Client: The target is a GCN5-related N-acetyltransferase from Micrococcales: MTRAPRPQVVVRPAVHPDAEAIAAVHHGSWVETYSDLLPGSHWETDTLERRTERWRRGLESGVPATVVEADGRVVGLALAGDAITVGPHAPVRERHLFMLYVLASHHGTGVGQALLDAVVPPGAPAQLWVAEVNPRARRFYERNGFVADGARHVDEGSGIAEVRLVR

The starting minibinder is: LDPHASAPEALRQARELAAELEREYPNPGDLFDAFRRELDGILGRLSPTVLAQAYRVQRELWRRAQAFAI

Predicted starting complex, target first:
């Protein structure tokens, strides 16, 4: 008989019913990545329930997030748009990658690359800010042609230092 | 926020509201929550044009509430 179908990976625009799954990826990725950098008190207000409600409101208001599904389940999200000023640093590109998160279970499977290419096509100029102490993310962006431009900013809300990468 | 303003005027008014709220709620998450509450209280009275611009500003505030290092 025929061999089993390959797992289906689908990149698509987010819709309102995705809010809970998106929030789970987003919040879970933050816990995994930033728990050593954030005070324990951060999590008293940054709950999954609050992120879910914010995602519902964001999607209702038209936030143009992109999701990736694997076997019918949302396993990643990305968001890009018009560049913004961060602290004293005016944009150096028109496009800004705000978010790219993939569940740890799907790291190294090509899902993150598919998301990046969907929201910032290969060769397209863009800027992003990434935590200075996130070497996995920095290596990923560097393989994709992003280069640090020397700009650095400490986020007042989180206290996390971030650096700008540009392509 | 004038429920029947033109798009440019509605955008200006929505940004002024956000700026006023930011003085009371400087934390980005609190600001987003405050703006959302204000908008929720008046949604039914806004023309489609004004609502679109208010949602545009809400999306900007939403990004600020989520815009941590990735």
């Amino acid at each position: 008989m025929t061999r089993a179908p390959r797992p289906q990976v689908v990149v698509r625009p987010a819709v309102h019913p995705d809010a809970e799954a998106i929030a789970a990826v987003h919040h879970g990725s933050w816990v995994e990545t930033y728990s050593d950098l954030l005070p324990g008190s951060h999590w008293e207000t940054d709950t999954l329930e609050r992120r879910t409600e914010r995602w519902r409101r964001g999607l209702e208001s038209g936030v143009p997030a992109t999701v990736v599904e694997a076997d019918g389940r949302v396993v990643g999200l990305a968001l890009a748009g018009d560049a913004i000023t961060v602290g004293p640093h005016a944009p150096v590109r028109e496009r800004h990658l705000f978010m790219l998160y993939v569940l740890a279970s799907h790291h190294g499977t090509g899902v993150g690359q598919a998301l990046l290419d969907a929201v910032v096509p290969p060769g397209a100029p863009a800027q992003l800010w990434v935590a200075e102490v996130n070497p996995r993310a920095r290596r990923f962006y560097e393989r994709n042609g992003f280069v640090a431009d020397g700009a650095r900013h400490v986020d007042e809300g989180s206290g996390i230092a971030e650096v700008r990468l540009v392509r | 926020l004038d429920p029947h303003a033109s798009a440019p005027e509605a955008l200006r008014q929505a940004r002024e509201l956000a700026a006023e709220l930011e003085r009371e709620y400087p934390n980005p998450g609190d600001l987003f929550d405050a703006f959302r509450r204000e908008l929720d209280g008046i949604l039914g009275r806004l023309s489609p044009t004004v609502l679109a611009q208010a949602y545009r500003v809400q999306r900007e505030l939403w990004r600020r509430a989520q815009a941590f290092a990735i």

Consultant: The structures and binding effects discussed here, however plausible, are computed predictions rather than measurements.

Client: What happens to binding when the binder carries leucine in place of both Ala69 and Ile70?

Consultant: It is predicted to stay level. Both sit in the binder's terminal loop, but neither version docks convincingly, so there are no contacts to compare. The start remains the parent sequence, our running best.

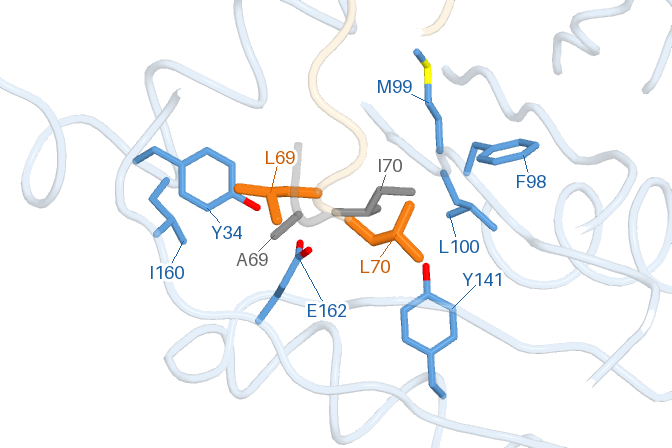
Leucines (orange) in place of binder Ala69 and Ile70 (gray), with target residues including Tyr34, Phe98 and Met99 (blue). These views use one predicted model apiece and draw its polar contacts as dashes; a bond that most other predictions lack is treated as absent in the text.

Client: Briefly: isoleucine in place of Trp62, methionine in place of Ile70, and binding?

Consultant: The pair is predicted to impair it. With helix 3 and the loop changing together, and no reliable docking, neither mutation can be singled out.

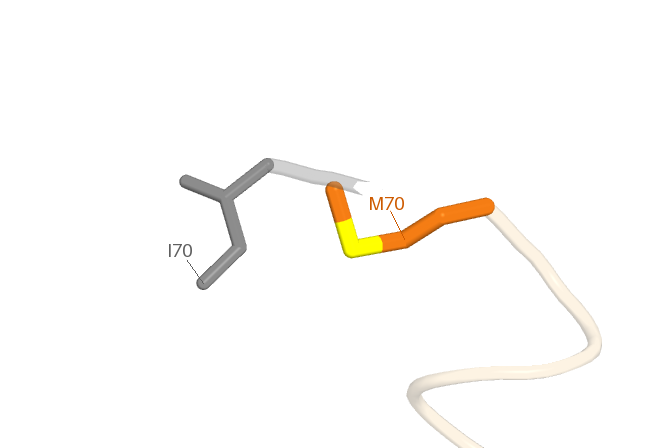
Methionine in place of binder Ile70, with the old binder laid onto the new pose.

Client: Could isoleucine in place of Tyr55 boost binding?

Consultant: No, it is predicted to reduce binding. Helix 3 loses an aromatic ring and a hydroxyl, but the binder's placement is too uncertain to say why that matters.

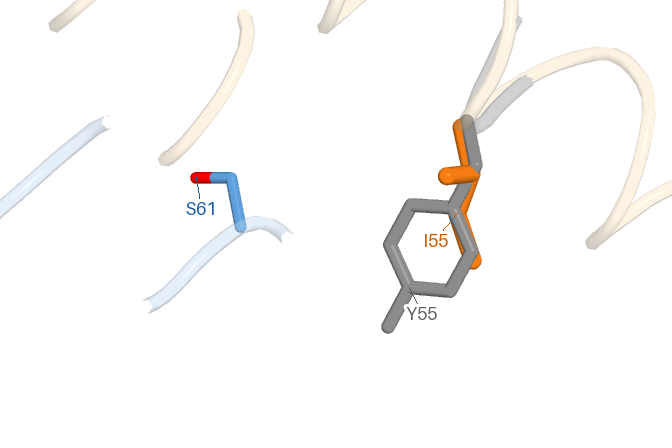
Isoleucine in place of binder Tyr55 near target Ser61, with the old binder laid onto the new pose.

Client: How does asparagine in place of Gln66 look?

Consultant: Promising: predicted binding improves. The binder now settles into a credible position, with Asn66 of helix 3 against target Met99. The amide is one carbon shorter and may fit there more easily. This variant becomes the parent sequence.

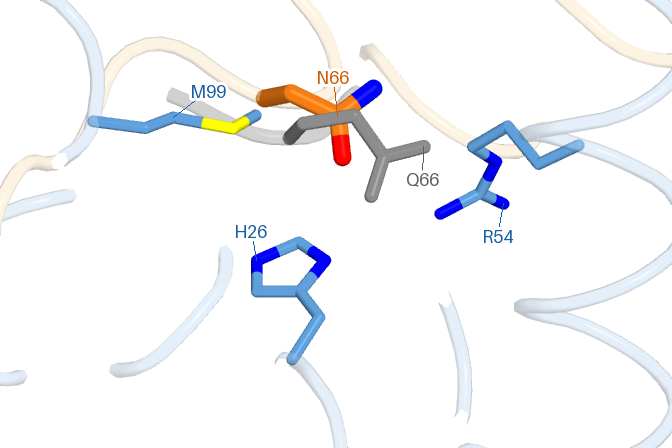
Asparagine in place of binder Gln66, with target His26, Arg54 and Met99.

Client: Should I expect aspartate in place of both Arg59 and Phe68 to boost binding?

Consultant: No, expect a decline. Arg59 in helix 3 hydrogen-bonds to the backbone of target Ser61, while Phe68 in the loop rests against target Trp30, Tyr34, Ile160 and Glu162. With two short acids, docking becomes uncertain, and either mutation could be responsible.

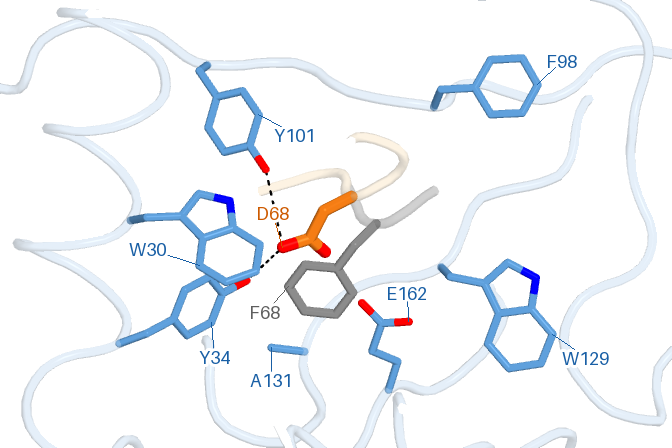
Aspartate in place of binder Phe68, with target Trp30, Tyr34 and Glu162.

Client: Does serine in place of Arg36 do anything to binding at all?

Consultant: Yes, it is predicted to strengthen it. Arg36 in helix 2 forms a salt bridge with target Glu60 but lies near the like charge of target Arg57. Serine still touches Arg57, and binder Gln58 gains contact with target Ser61. Relief from repulsion seems to outweigh the lost bridge. Ser36 is kept.

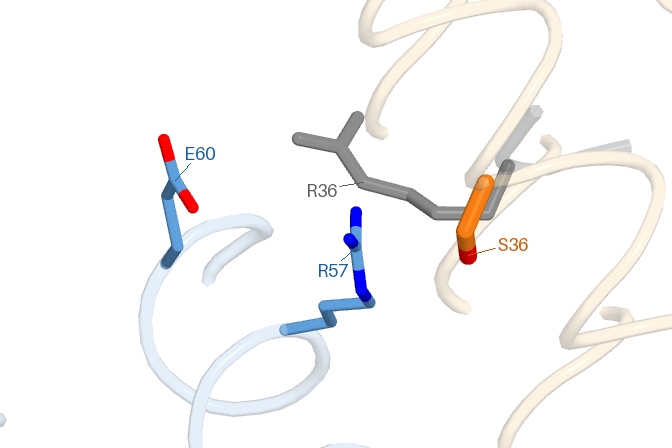
Serine in place of binder Arg36, with target Arg57 and Glu60.

Client: What happens with valine in place of Trp62?

Consultant: Binding is expected to deteriorate. The tryptophan lies against target Arg54, Trp55, Gly58, Val63, Leu79 and Met99, and hydrogen-bonds to the Arg54 backbone. Valine is presumably too small for this largely nonpolar pocket, and no clear binding position emerges.

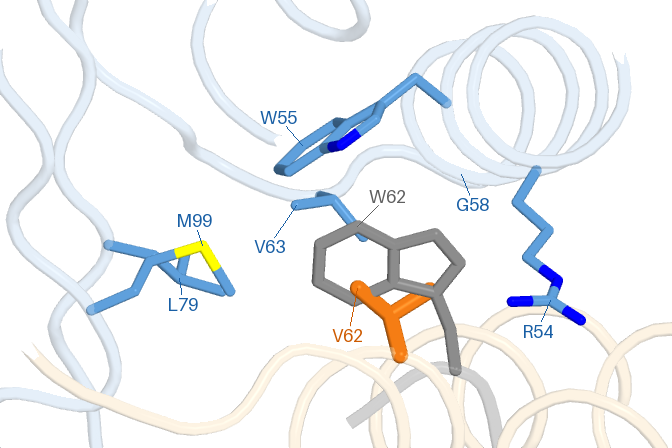
Valine in place of binder Trp62, with target Trp55, Val63, Leu79 and Met99.

Client: Briefly: aspartate in place of Tyr55, and binding?

Consultant: The prediction is that it impairs it. The tyrosine hydrogen-bonds to target Glu60 and leans on target Ser61. Aspartate has less reach and may repel Glu60, and the variant does not dock reliably.

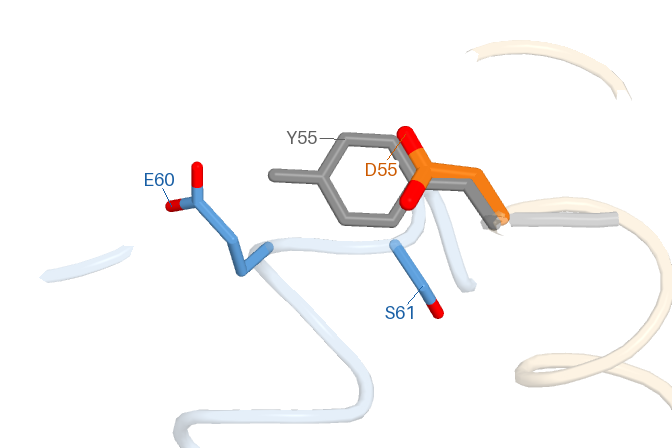
Aspartate in place of binder Tyr55, with target Glu60 and Ser61.

Client: Could asparagine in place of Arg59 boost binding?

Consultant: No, it is expected to reduce binding. Arginine stretches along target Ser61, Gly62 and Val63, whereas asparagine touches only Val63 and misses the Ser61 hydrogen bond. Binder Tyr55 also loses its bond to target Glu60. Length seems to matter here.

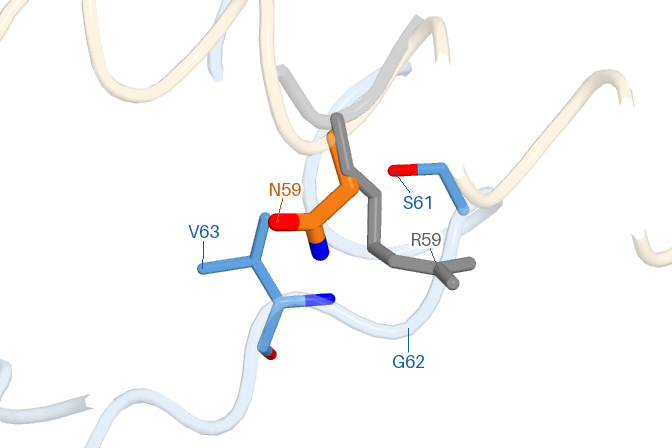
Asparagine in place of binder Arg59, with target Ser61, Gly62 and Val63.

Client: How does leucine in place of Asp30 look?

Consultant: Poor; modelled binding deteriorates. Asp30 in helix 2 forms a salt bridge with target Arg50. Uncharged leucine cannot replace that pairing, and the binder's placement becomes doubtful.

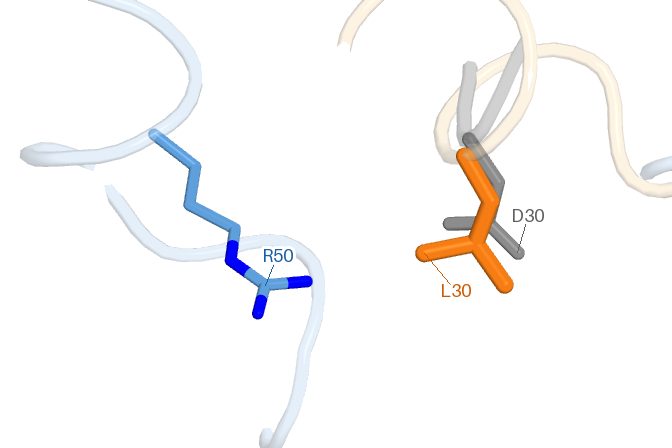
Leucine in place of binder Asp30, with target Arg50.

Client: Should I expect glutamine in place of Arg63 to boost binding?

Consultant: No, expect no change. Either side chain reaches from helix 3 to target Phe98, suggesting that this contact needs no positive charge. The parent sequence keeps arginine.

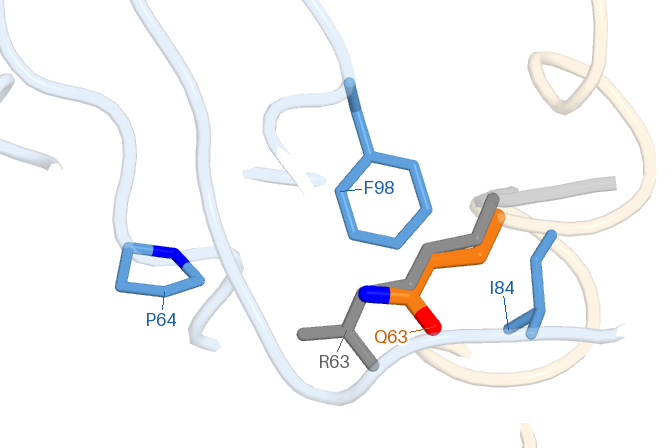
Glutamine in place of binder Arg63, with target Pro64, Ile84 and Phe98.

Client: Does glutamate in place of Trp62 do anything to binding?

Consultant: Yes, it is predicted to weaken it severely, and convincing docking is lost. Glutamate removes the ring and would bring a charge into the nonpolar pocket, where shedding its water is probably costly.

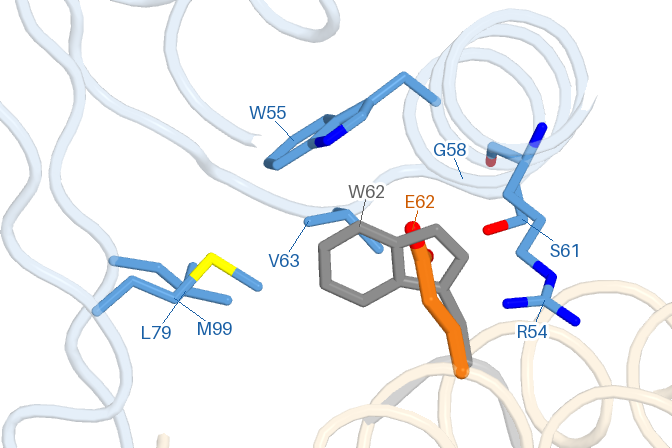
Glutamate in place of binder Trp62, laid onto the earlier pose, with target Trp55, Val63, Leu79 and Met99.

Client: What happens with glutamine in place of Ala69?

Consultant: Predicted binding stays level. Alanine's backbone hydrogen bond to target Phe98 gives way to contact with target Met99, and binder Phe68 loses touch with target Trp30. Gains and losses may cancel. Ala69 stays.

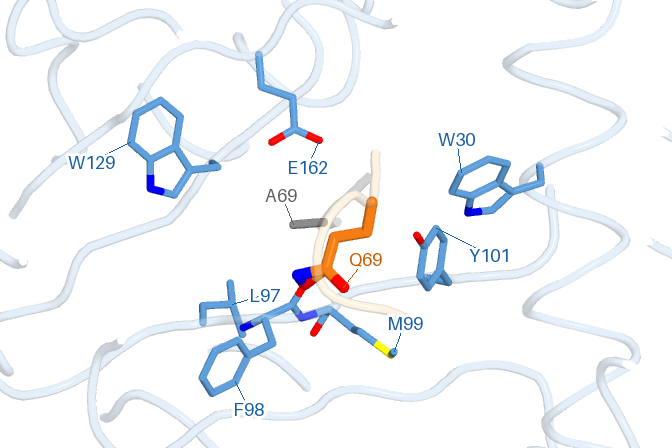
Glutamine in place of binder Ala69, with target Trp30, Phe98 and Met99.

Client: Briefly: tyrosine in place of Asp30, and binding?

Consultant: It is expected to impair it. Tyrosine gives up the salt bridge to target Arg50 without finding a stable partner, and binder Ser36 loses contact with target Arg57. As with leucine, the missing charge is a plausible cause.

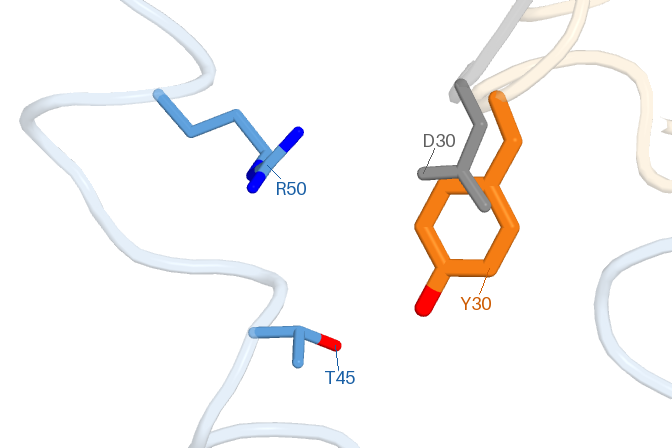
Tyrosine in place of binder Asp30, with target Thr45 and Arg50.

Client: Could lysine in place of Phe68 boost binding?

Consultant: No, binding is expected to stay level. Lysine loses much of the ring's packing and a backbone hydrogen bond to target Tyr101, but still touches target Trp30. A new salt bridge to target Asp155 may compensate, along with contact between binder Ala69 and target Val130. Phe68 stays.

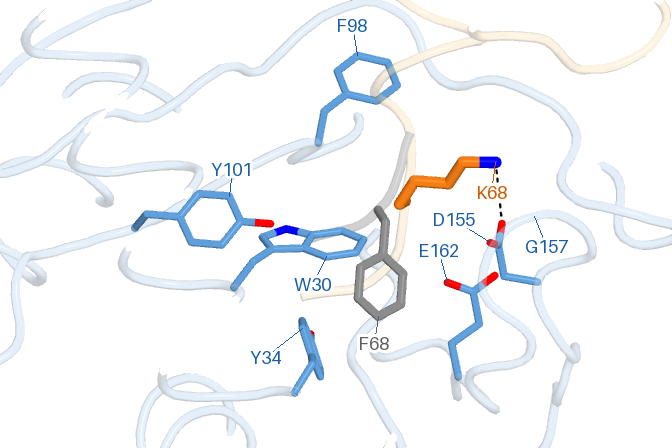
Lysine in place of binder Phe68, with target Trp30, Tyr34 and Asp155.

Client: How does phenylalanine in place of Trp62 look?

Consultant: Very promising: predicted binding improves greatly. Phenylalanine lets go of target Arg54, hydrogen bond included, but keeps the rest of the pocket. Binder Asp33 now meets Arg54, and binder Ile70 reaches target Thr33 and Tyr34. The smaller ring may let the whole binder seat better. Phe62 joins the parent sequence.

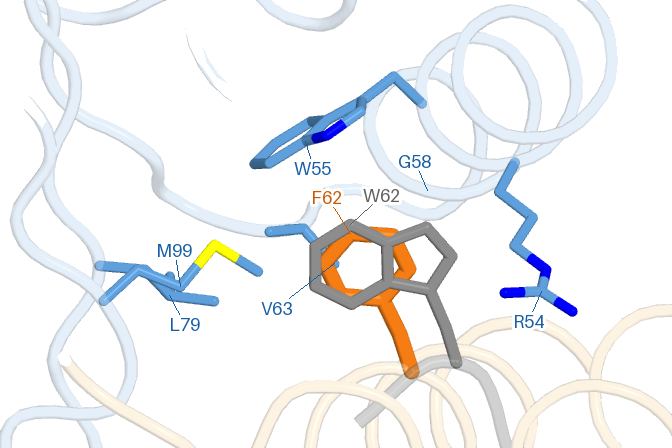
Phenylalanine in place of binder Trp62, with target Arg54, Trp55, Leu79 and Met99.

Client: Should I expect tyrosine in place of Phe62 to boost binding?

Consultant: No, expect a decline. Tyrosine touches target Arg54 but loses target Met99, and binder Ile70 parts from target Thr33. The added hydroxyl may shift the ring within the pocket.

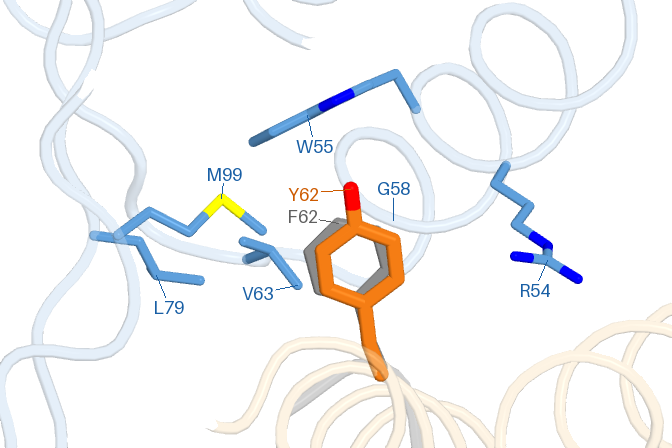
Tyrosine in place of binder Phe62, with target Arg54, Trp55, Leu79 and Met99.

Client: Do leucine in place of Gly29 and aspartate in place of Arg37 do anything to binding?

Consultant: Yes, together they are predicted to strengthen it. Both are in helix 2. Leucine trades glycine's backbone hydrogen bond to target Arg54 for packing against that residue. Arg37 only grazes target Arg57, whereas aspartate forms a salt bridge with it. Their separate shares are unknown, and both are kept.

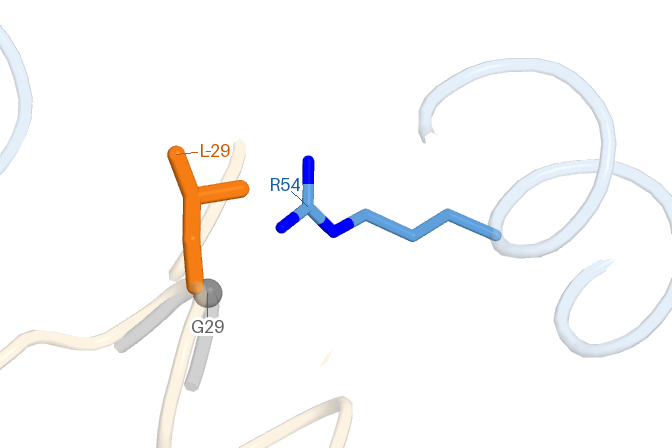
Leucine in place of binder Gly29, with target Arg54.

Client: Which design is best overall?

Consultant: The one combining Leu29, Ser36, Asp37, Phe62 and Asn66, which has a confidently modelled interface and far better predicted binding than the start: LDPHASAPEALRQARELAAELEREYPNPLDLFDAFSDELDGILGRLSPTVLAQAYRVQRELFRRANAFAI

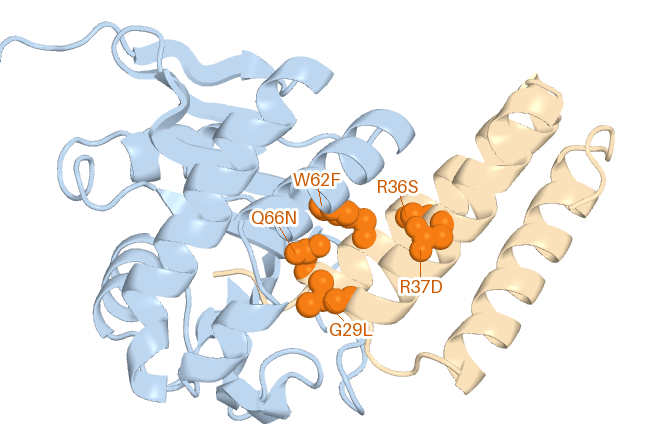
The final complex, with the target pale blue, the binder pale orange and side chains that differ from the start as orange spheres.

Client: What does this target want from a binder?

Consultant: The predictions favor a nonpolar aromatic ring at binder position 62, among target Trp55, Val63, Leu79 and Met99. Phenylalanine does best, ahead of tryptophan and tyrosine, while valine and especially glutamate are choices to avoid. Nearby on helix 3, they favor Asn66 against target Met99, and Tyr55 and Arg59, which have the reach to hydrogen-bond with target Glu60 and Ser61. Shorter replacements at 55 and 59 fare worse.

Helix 2 faces target Arg50, Arg54 and Arg57, and there the predictions favor acidic or neutral side chains over arginine: Ser36, and Asp37 together with Leu29. Asp30 is preferred to leucine or tyrosine, although in the final model it is binder Asp33 that pairs with target Arg50.

The binder's terminal loop adds packing and backbone hydrogen bonds, and appears more forgiving. Lysine at 68 or glutamine at 69, like glutamine at 63 on helix 3, leaves predicted binding about level.